Side-chain replacements in a minibinder against a GntR-family regulator

The target was a DNA-binding transcriptional regulator of the GntR family, from Bacillota.

Target sequence: MKVSLKQQAYQTIRTKILNCEYAPNSYLNEEQLCKEINVSRTPVRDALSRLEQENLIKILPKKGVVVAPLNINEINMIYETRVLLEPYILATYGNRIDDDHFNKLKNIISESDSLIKLVTTSSSADLTRIHELDDAFHKLIVCSSENPYFIQCYKNMSAQNTRLRILSGSLNKDRLEKTQIEHIEIANEIIKRNYKKAADTLEAHLMASKDAAFNVILSGGFEL

Starting minibinder, the initial template: MTRQQQYLRELDRLQRLGARIVDRMIELGIDFGDPNDPLVRIYRRLNRRWLRVLREYRAWRARR

A model of the two together, with the target as the first chain:
Amino acid sequence: MKVSLKQQAYQTIRTKILNCEYAPNSYLNEEQLCKEINVSRTPVRDALSRLEQENLIKILPKKGVVVAPLNINEINMIYETRVLLEPYILATYGNRIDDDHFNKLKNIISESDSLIKLVTTSSSADLTRIHELDDAFHKLIVCSSENPYFIQCYKNMSAQNTRLRILSGSLNKDRLEKTQIEHIEIANEIIKRNYKKAADTLEAHLMASKDAAFNVILSGGFEL
Amino acid sequence: MTRQQQYLRELDRLQRLGARIVDRMIELGIDFGDPNDPLVRIYRRLNRRWLRVLREYRAWRARR
């Protein structure tokens, strides 16, 4: 399937923001984006509108865009929210994960497995995609709630969480392997329809991810 | 503090300074593309320094 120019522009800009190639607070001129990506203004404008909805940029009237700030201290608040929200959703609404949703979870796990193998034999080019797949796994679980307030809560912090994990390197090679095992365990409990146990496994997974981030970032000690 | 924490603390410090300058430029209606504006010059220097620190951090991390 051929990817549209709109989707190509969106993915290109998004990846550069997530991996900090476009720095926090940086200014992106619309005309320069068109030249850099080699597309016209229409697909770029569409991409920027989508990115603003994800809180990755702020659109300035007739002056371009500014890449959203990236506050490292937010990692604690993000994990506090995730630990409260995600296991509750899975325990309460996990039965809404139908065969189509579960196939999407399996495909995420399969693609992650393939990329992890490539990381051992190639450059770091696919690390952003691995982080996006991690986010997609959790987002599918949250979306199963069909509660727009839960979904919006997750979306508000999702891109920032991904940016912070990429910046900090908390999802390093060792953590990648453990995360893959933990995701498989969660999916196994979901397919067995053991949603309370799936939620307990998800909570343990989130706590392990929080601990990995703390080992790297040192929460609370950075205030000037 | 570990060396990794030192890099992340400096990235955070520069980002916070940059965010304050961006907020001020928006408040004043400054053209972000105007190379002669004093705040735009400071803003660009902070962005370049942030990116340089990021590059050094990633090079250090890759050697581990």

All structures and outcomes described here were computed, and none was confirmed by experiment.

The first variant, Q15F, replaced a glutamine in the binder's first helix that lay against target P24, P69 and L70 and formed hydrogen bonds with N25, L70 and N71. The replacement was predicted to destabilize the complex severely. No reliable binding arrangement emerged, but a plausible cause was that a bulky ring, unable to hydrogen-bond, did not suit this partly polar site.

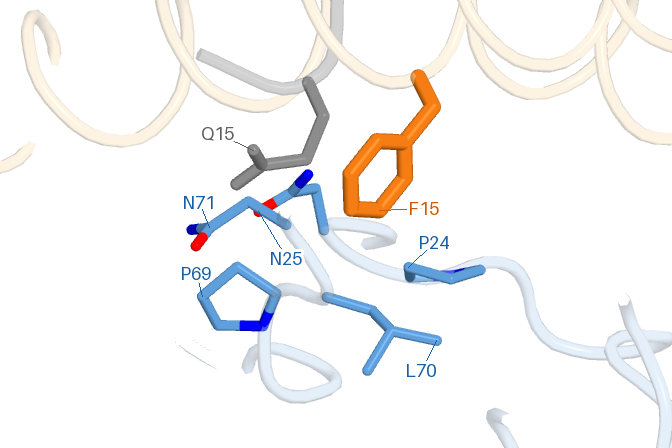
Q15F is shown near target P24, N25, P69, L70 and N71, with the old side chain gray, the new one orange and target residues blue. In every panel, a dashed line is a polar contact in that particular model; the description keeps to bonds found in a majority of the models.

Q15T exchanged the same glutamine for a short, branched polar residue. It was predicted to impair binding. Threonine kept the backbone hydrogen bond to target N25 and still touched L70, but lost P24, P69 and the bonds to L70 and N71. Polarity alone was apparently insufficient without the geometry to reach these partners.

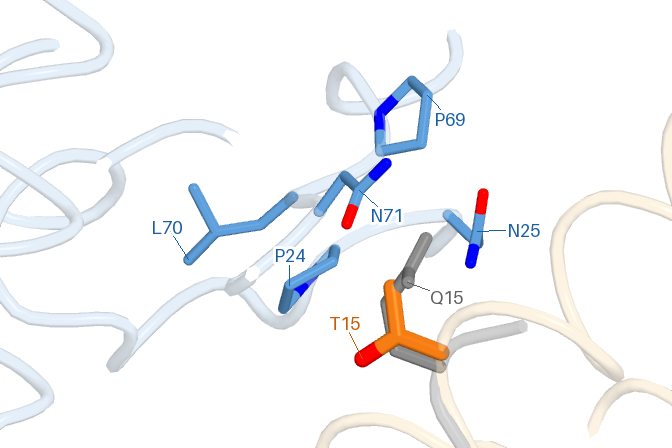
Q15T is shown with target P24, N25, P69, L70 and N71.

Q4R altered a first-helix glutamine that hydrogen-bonded to the backbone of target S168 and rested on V216. This variant was predicted to be very harmful. Arginine retained the bond but left V216, while binder L8 and V22 lost target I217 and V66, respectively. The longer, charged side chain may have shifted the whole helix.

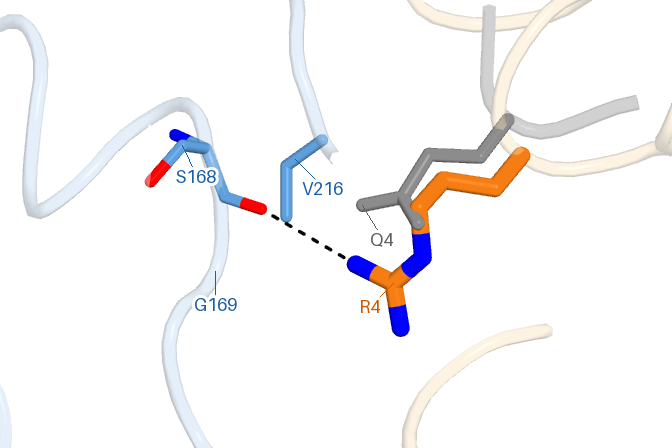
Q4R appears beside target S168, G169 and V216.

R16M+A19L changed two first-helix residues with only marginal contacts, R16 to target N71 and A19 to target N25 and P69. Together they were predicted to impair binding greatly. The binder could not be placed with confidence, and the effects of the two replacements could not be separated.

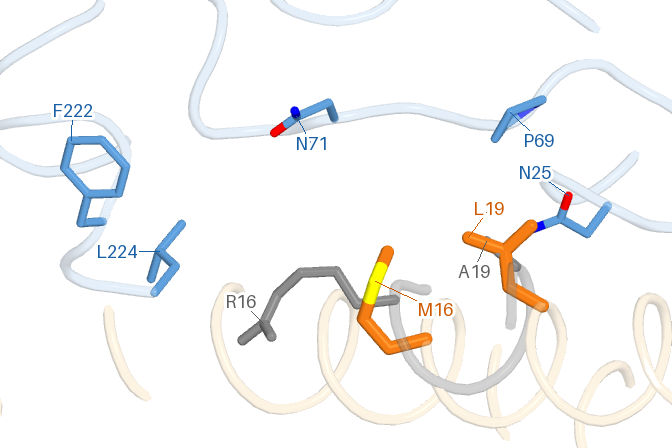
R16M+A19L is shown with target N25, P69, N71, F222 and L224.

A19Q changed only the alanine that grazed target N25 and P69. Strong destabilization was again predicted, with no dependable model of the complex. Since both variants with a larger residue here fared badly, position 19 probably had little room to spare.

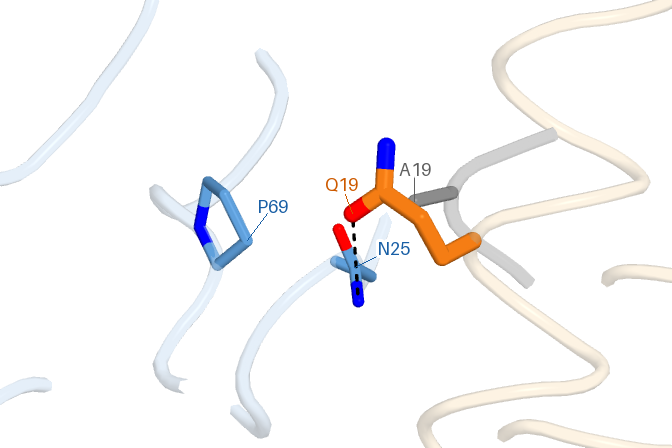
A19Q appears with target N25 and P69.

D12G removed a first-helix side chain that lay against target I72 and hydrogen-bonded to its backbone. The loss was predicted to be highly damaging, and the binder's placement became uncertain. Glycine could supply neither side-chain interaction, and its flexibility may also have weakened the helix.

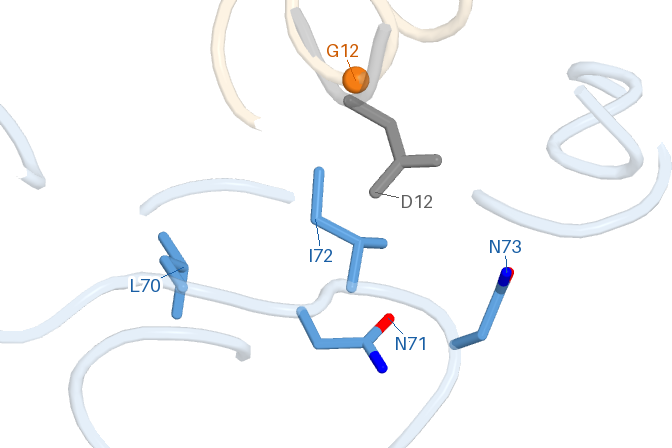
D12G is shown near target L70, N71, I72 and N73.

G29D put an acidic side chain in the binder's loop, where glycine had no consistent contact with the target. It was predicted to stabilize the complex. D29 formed a salt bridge and a backbone hydrogen bond with target K63, which probably anchored the loop. Elsewhere, target L167 gained a contact with binder W50 but lost one with L8 and its bond to Y57. This variant became the template.

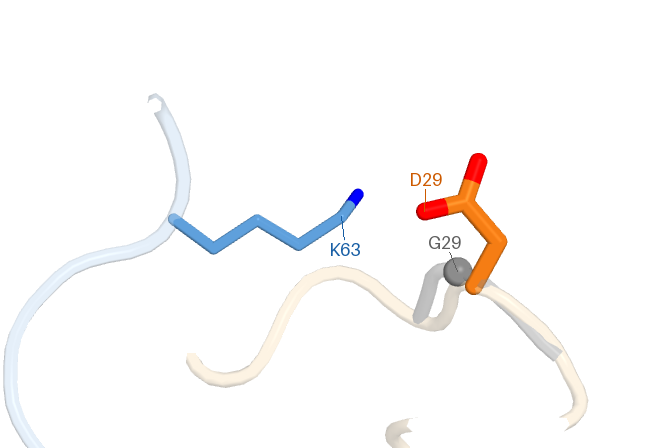
G29D is shown beside target K63.

Q15D replaced the glutamine that, in this template, touched target P24, P69 and L70 and hydrogen-bonded with N25 and L70. Binding was predicted to improve. Aspartate gave up P24 but kept the other contacts, adding hydrogen bonds to N25 and the backbone of N71. Binder A19 settled onto target P69, although D12 lost its bond to target I72. A compact carboxylate seemed to fit the nearby hydrogen-bond donors better than glutamine, threonine or phenylalanine. Q15D was carried forward with G29D.

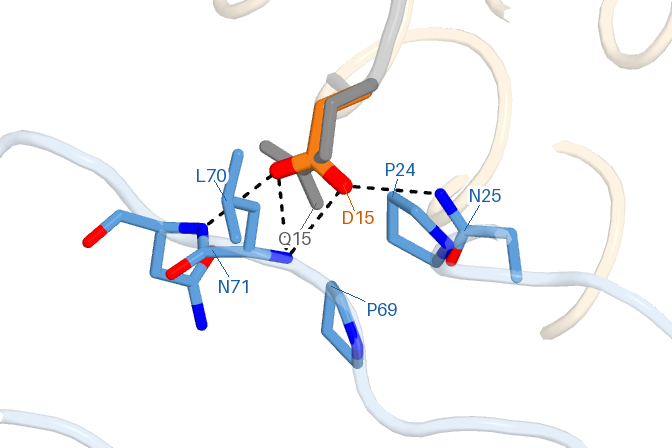
Q15D appears among target P24, N25, P69, L70 and N71.

D29E lengthened the loop aspartate paired with target K63 by one methylene group. The change was predicted to be harmless but no help, and the template was retained. Glutamate made no persistent target contact, and binder I26 lost target K58. These losses did not explain the neutral result, which cautioned against crediting the salt bridge alone for the effect of G29D.

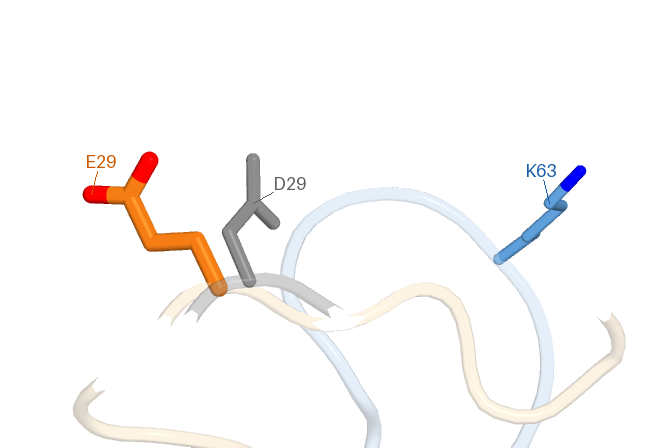
D29E is shown with target K63.

F32L+R61E altered a loop phenylalanine nestled against target Y27, L60 and V66, and a second-helix arginine bonded to the backbone of target L167. The pair was predicted to destabilize the complex. L32 no longer reached V66, and E61 traded the hydrogen bond for contacts with target S170 and L171. Binder Q4 also lost its bond to target S168. Reduced hydrophobic packing, the missing bonds or both could have been responsible.

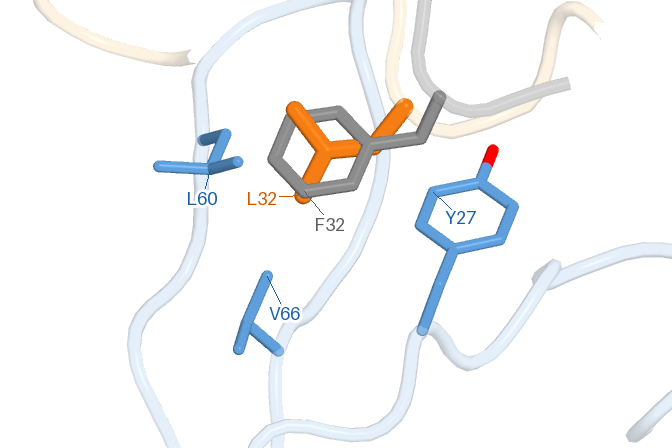
F32L is shown against target Y27, L60 and V66.

Y43N+N47E changed neighbors on the second helix. Y43 had lain on target S26 and Y27 and bonded to the backbones of N25 and Y27, whereas N47 only brushed target P24, N25 and S26. The combination was predicted to be helpful. N43 kept just the bond to N25, and E47 rested on S26. Binder F32 gained packing and a backbone-to-backbone hydrogen bond with target K63, and binder L54 reached target C20. The binder may have seated itself better overall, though neither replacement could be credited alone. Both entered the template.

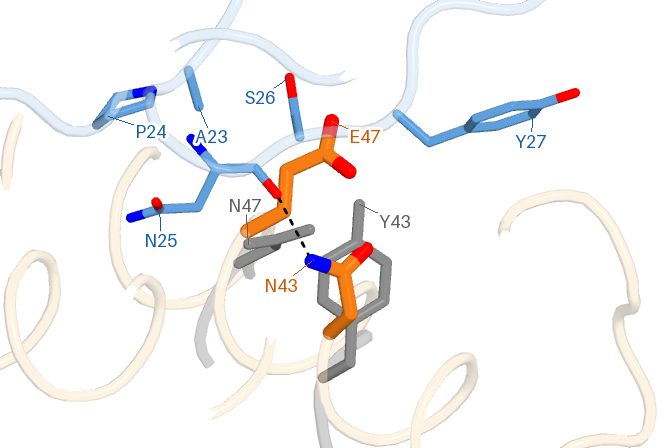
Y43N+N47E is shown along target A23, P24, N25, S26 and Y27.

Q5L+V22Y involved two first-helix residues, Q5, which skimmed target N215 and V216, and V22, which sat against target N25 and V66. The variant was predicted to impair binding severely. L5 met target I217 and F222, while Y22 kept only V66. Binder A19 left target P69, and D29 lost its backbone bond to target K63. The large tyrosine may have wedged the surfaces apart, but it was not examined alone.

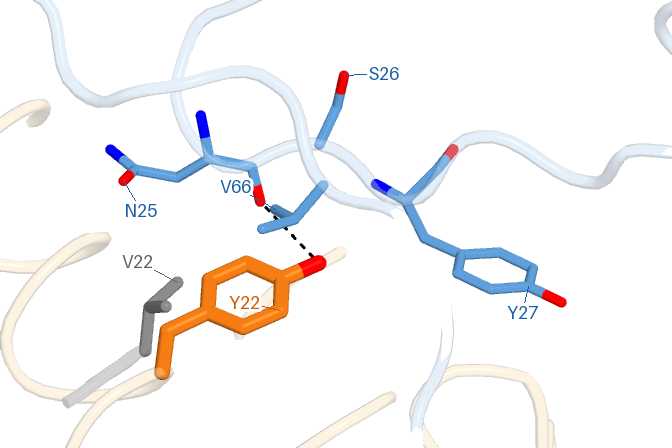
V22Y appears with target N25, S26, Y27 and V66.

Q5F placed an aromatic ring at the same glutamine, on the fringe of target N215 and V216. Predicted stability was essentially unchanged, and the template stayed. F5 touched target G221, and binder D29 again lost its backbone bond to K63. This tolerance of a large hydrophobic residue at position 5 pointed, without proof, to V22Y as the harmful part of the preceding pair.

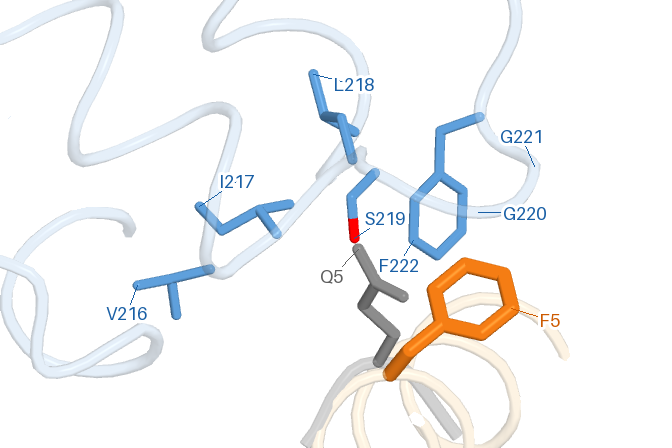
Q5F is shown beside the target segment from V216 to F222.

R58K replaced a second-helix arginine that hydrogen-bonded to the backbone of target N19. It was predicted to be harmless. Lysine made the same bond, suggesting that either long, basic donor could serve, and binder Y57 gained packing against target L167. The template kept arginine.

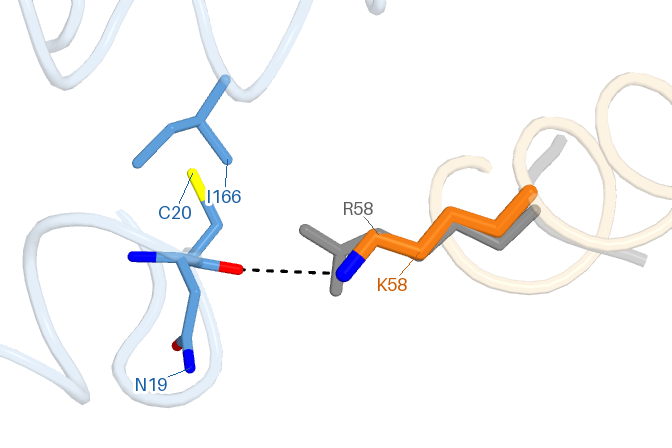
R58K is shown with target N19, C20 and I166.

W50M exchanged a second-helix tryptophan that covered target C20, A23 and P24. Binding was predicted to remain much the same. Methionine touched only P24, but binder Y57 gained packing on target L167 and R61 bonded to the backbone of target I166, perhaps offsetting the smaller footprint. The replacement was not adopted.

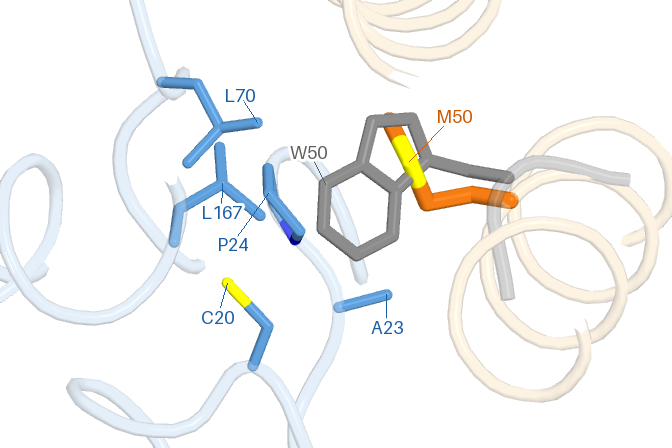
W50M appears near target C20, A23, P24, L70 and L167.

R16I changed a first-helix arginine that had no lasting target contact in this template. It was predicted to be neutral and was not kept. Isoleucine likewise found no partner, consistent with A19L having been the more likely source of harm in R16M+A19L.

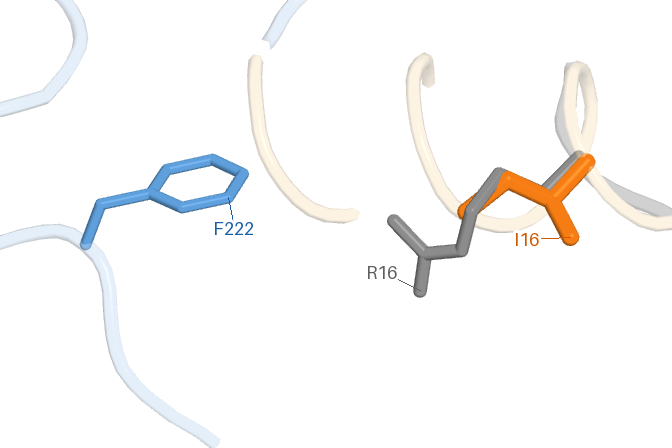
R16I is shown with target F222.

G18N added a small amide to the first helix, where glycine lay just within reach of target N25. The variant was predicted neither to stabilize nor to destabilize the complex. Asparagine rested against N25 while binder L54 lost target C20, possibly an even exchange. Glycine remained in the template.

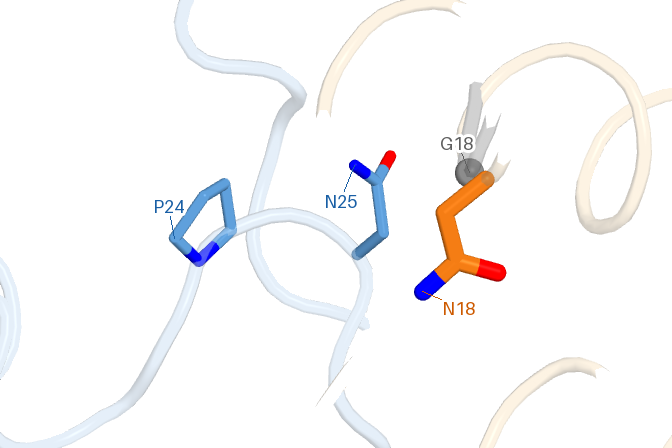
G18N is shown beside target P24 and N25.

G18Q put a longer amide at that glycine next to target N25. It too was predicted to be harmless, without benefit. Glutamine contacted N25 and binder R61 reached target G169, but binder F32 and L54 lost target K63 and C20, respectively. The site apparently had room for an amide without needing one, and the template stood.

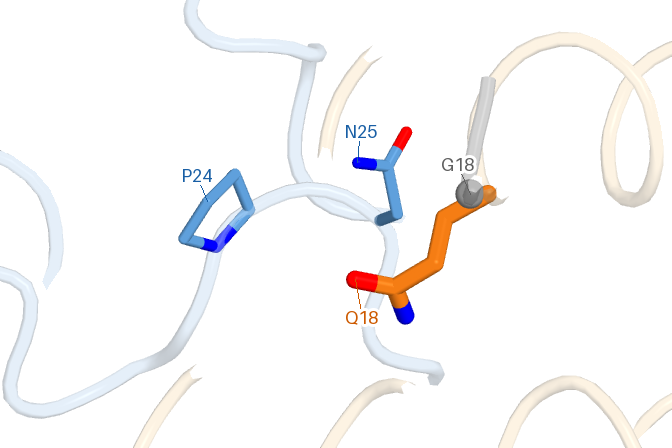
G18Q is shown beside target P24 and N25.

The best design overall carried Q15D+G29D+Y43N+N47E. Its interface was modelled with confidence, and it was predicted to bind far better than the starting minibinder.

Final sequence: MTRQQQYLRELDRLDRLGARIVDRMIELDIDFGDPNDPLVRINRRLERRWLRVLREYRAWRARR

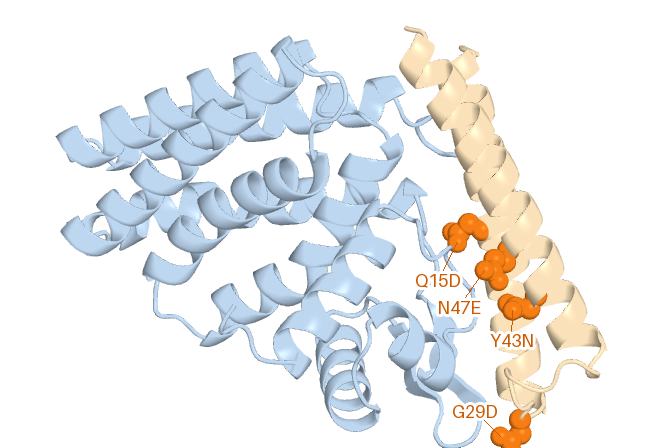
The whole final complex is shown with the target pale blue, the binder pale orange and the side chains of Q15D+G29D+Y43N+N47E as orange spheres.

For this target, the predictions favored a binder that hydrogen-bonded to exposed backbone and packed closely around those bonds. On the first helix they favored aspartate at position 15, facing target N25, L70 and N71, along with D12 against target I72 and Q4 at target S168 and V216. Small residues appeared to suit positions 19 and, less certainly, 22. In the loop, they favored either acidic residue at 29, near target K63, and probably phenylalanine at 32 against target Y27, L60 and V66. On the second helix they favored N43 and E47 as a pair along target N25 and S26, arginine or lysine at 58 for the backbone of target N19, and possibly arginine at 61 for that of target L167.

Binder positions 5, 16, 18 and 50 accepted the single replacements tried, with no predicted gain. The predictions argued against phenylalanine or threonine at 15, glycine at 12, arginine at 4, the F32L+R61E pair, and added bulk at 19 and probably at 22.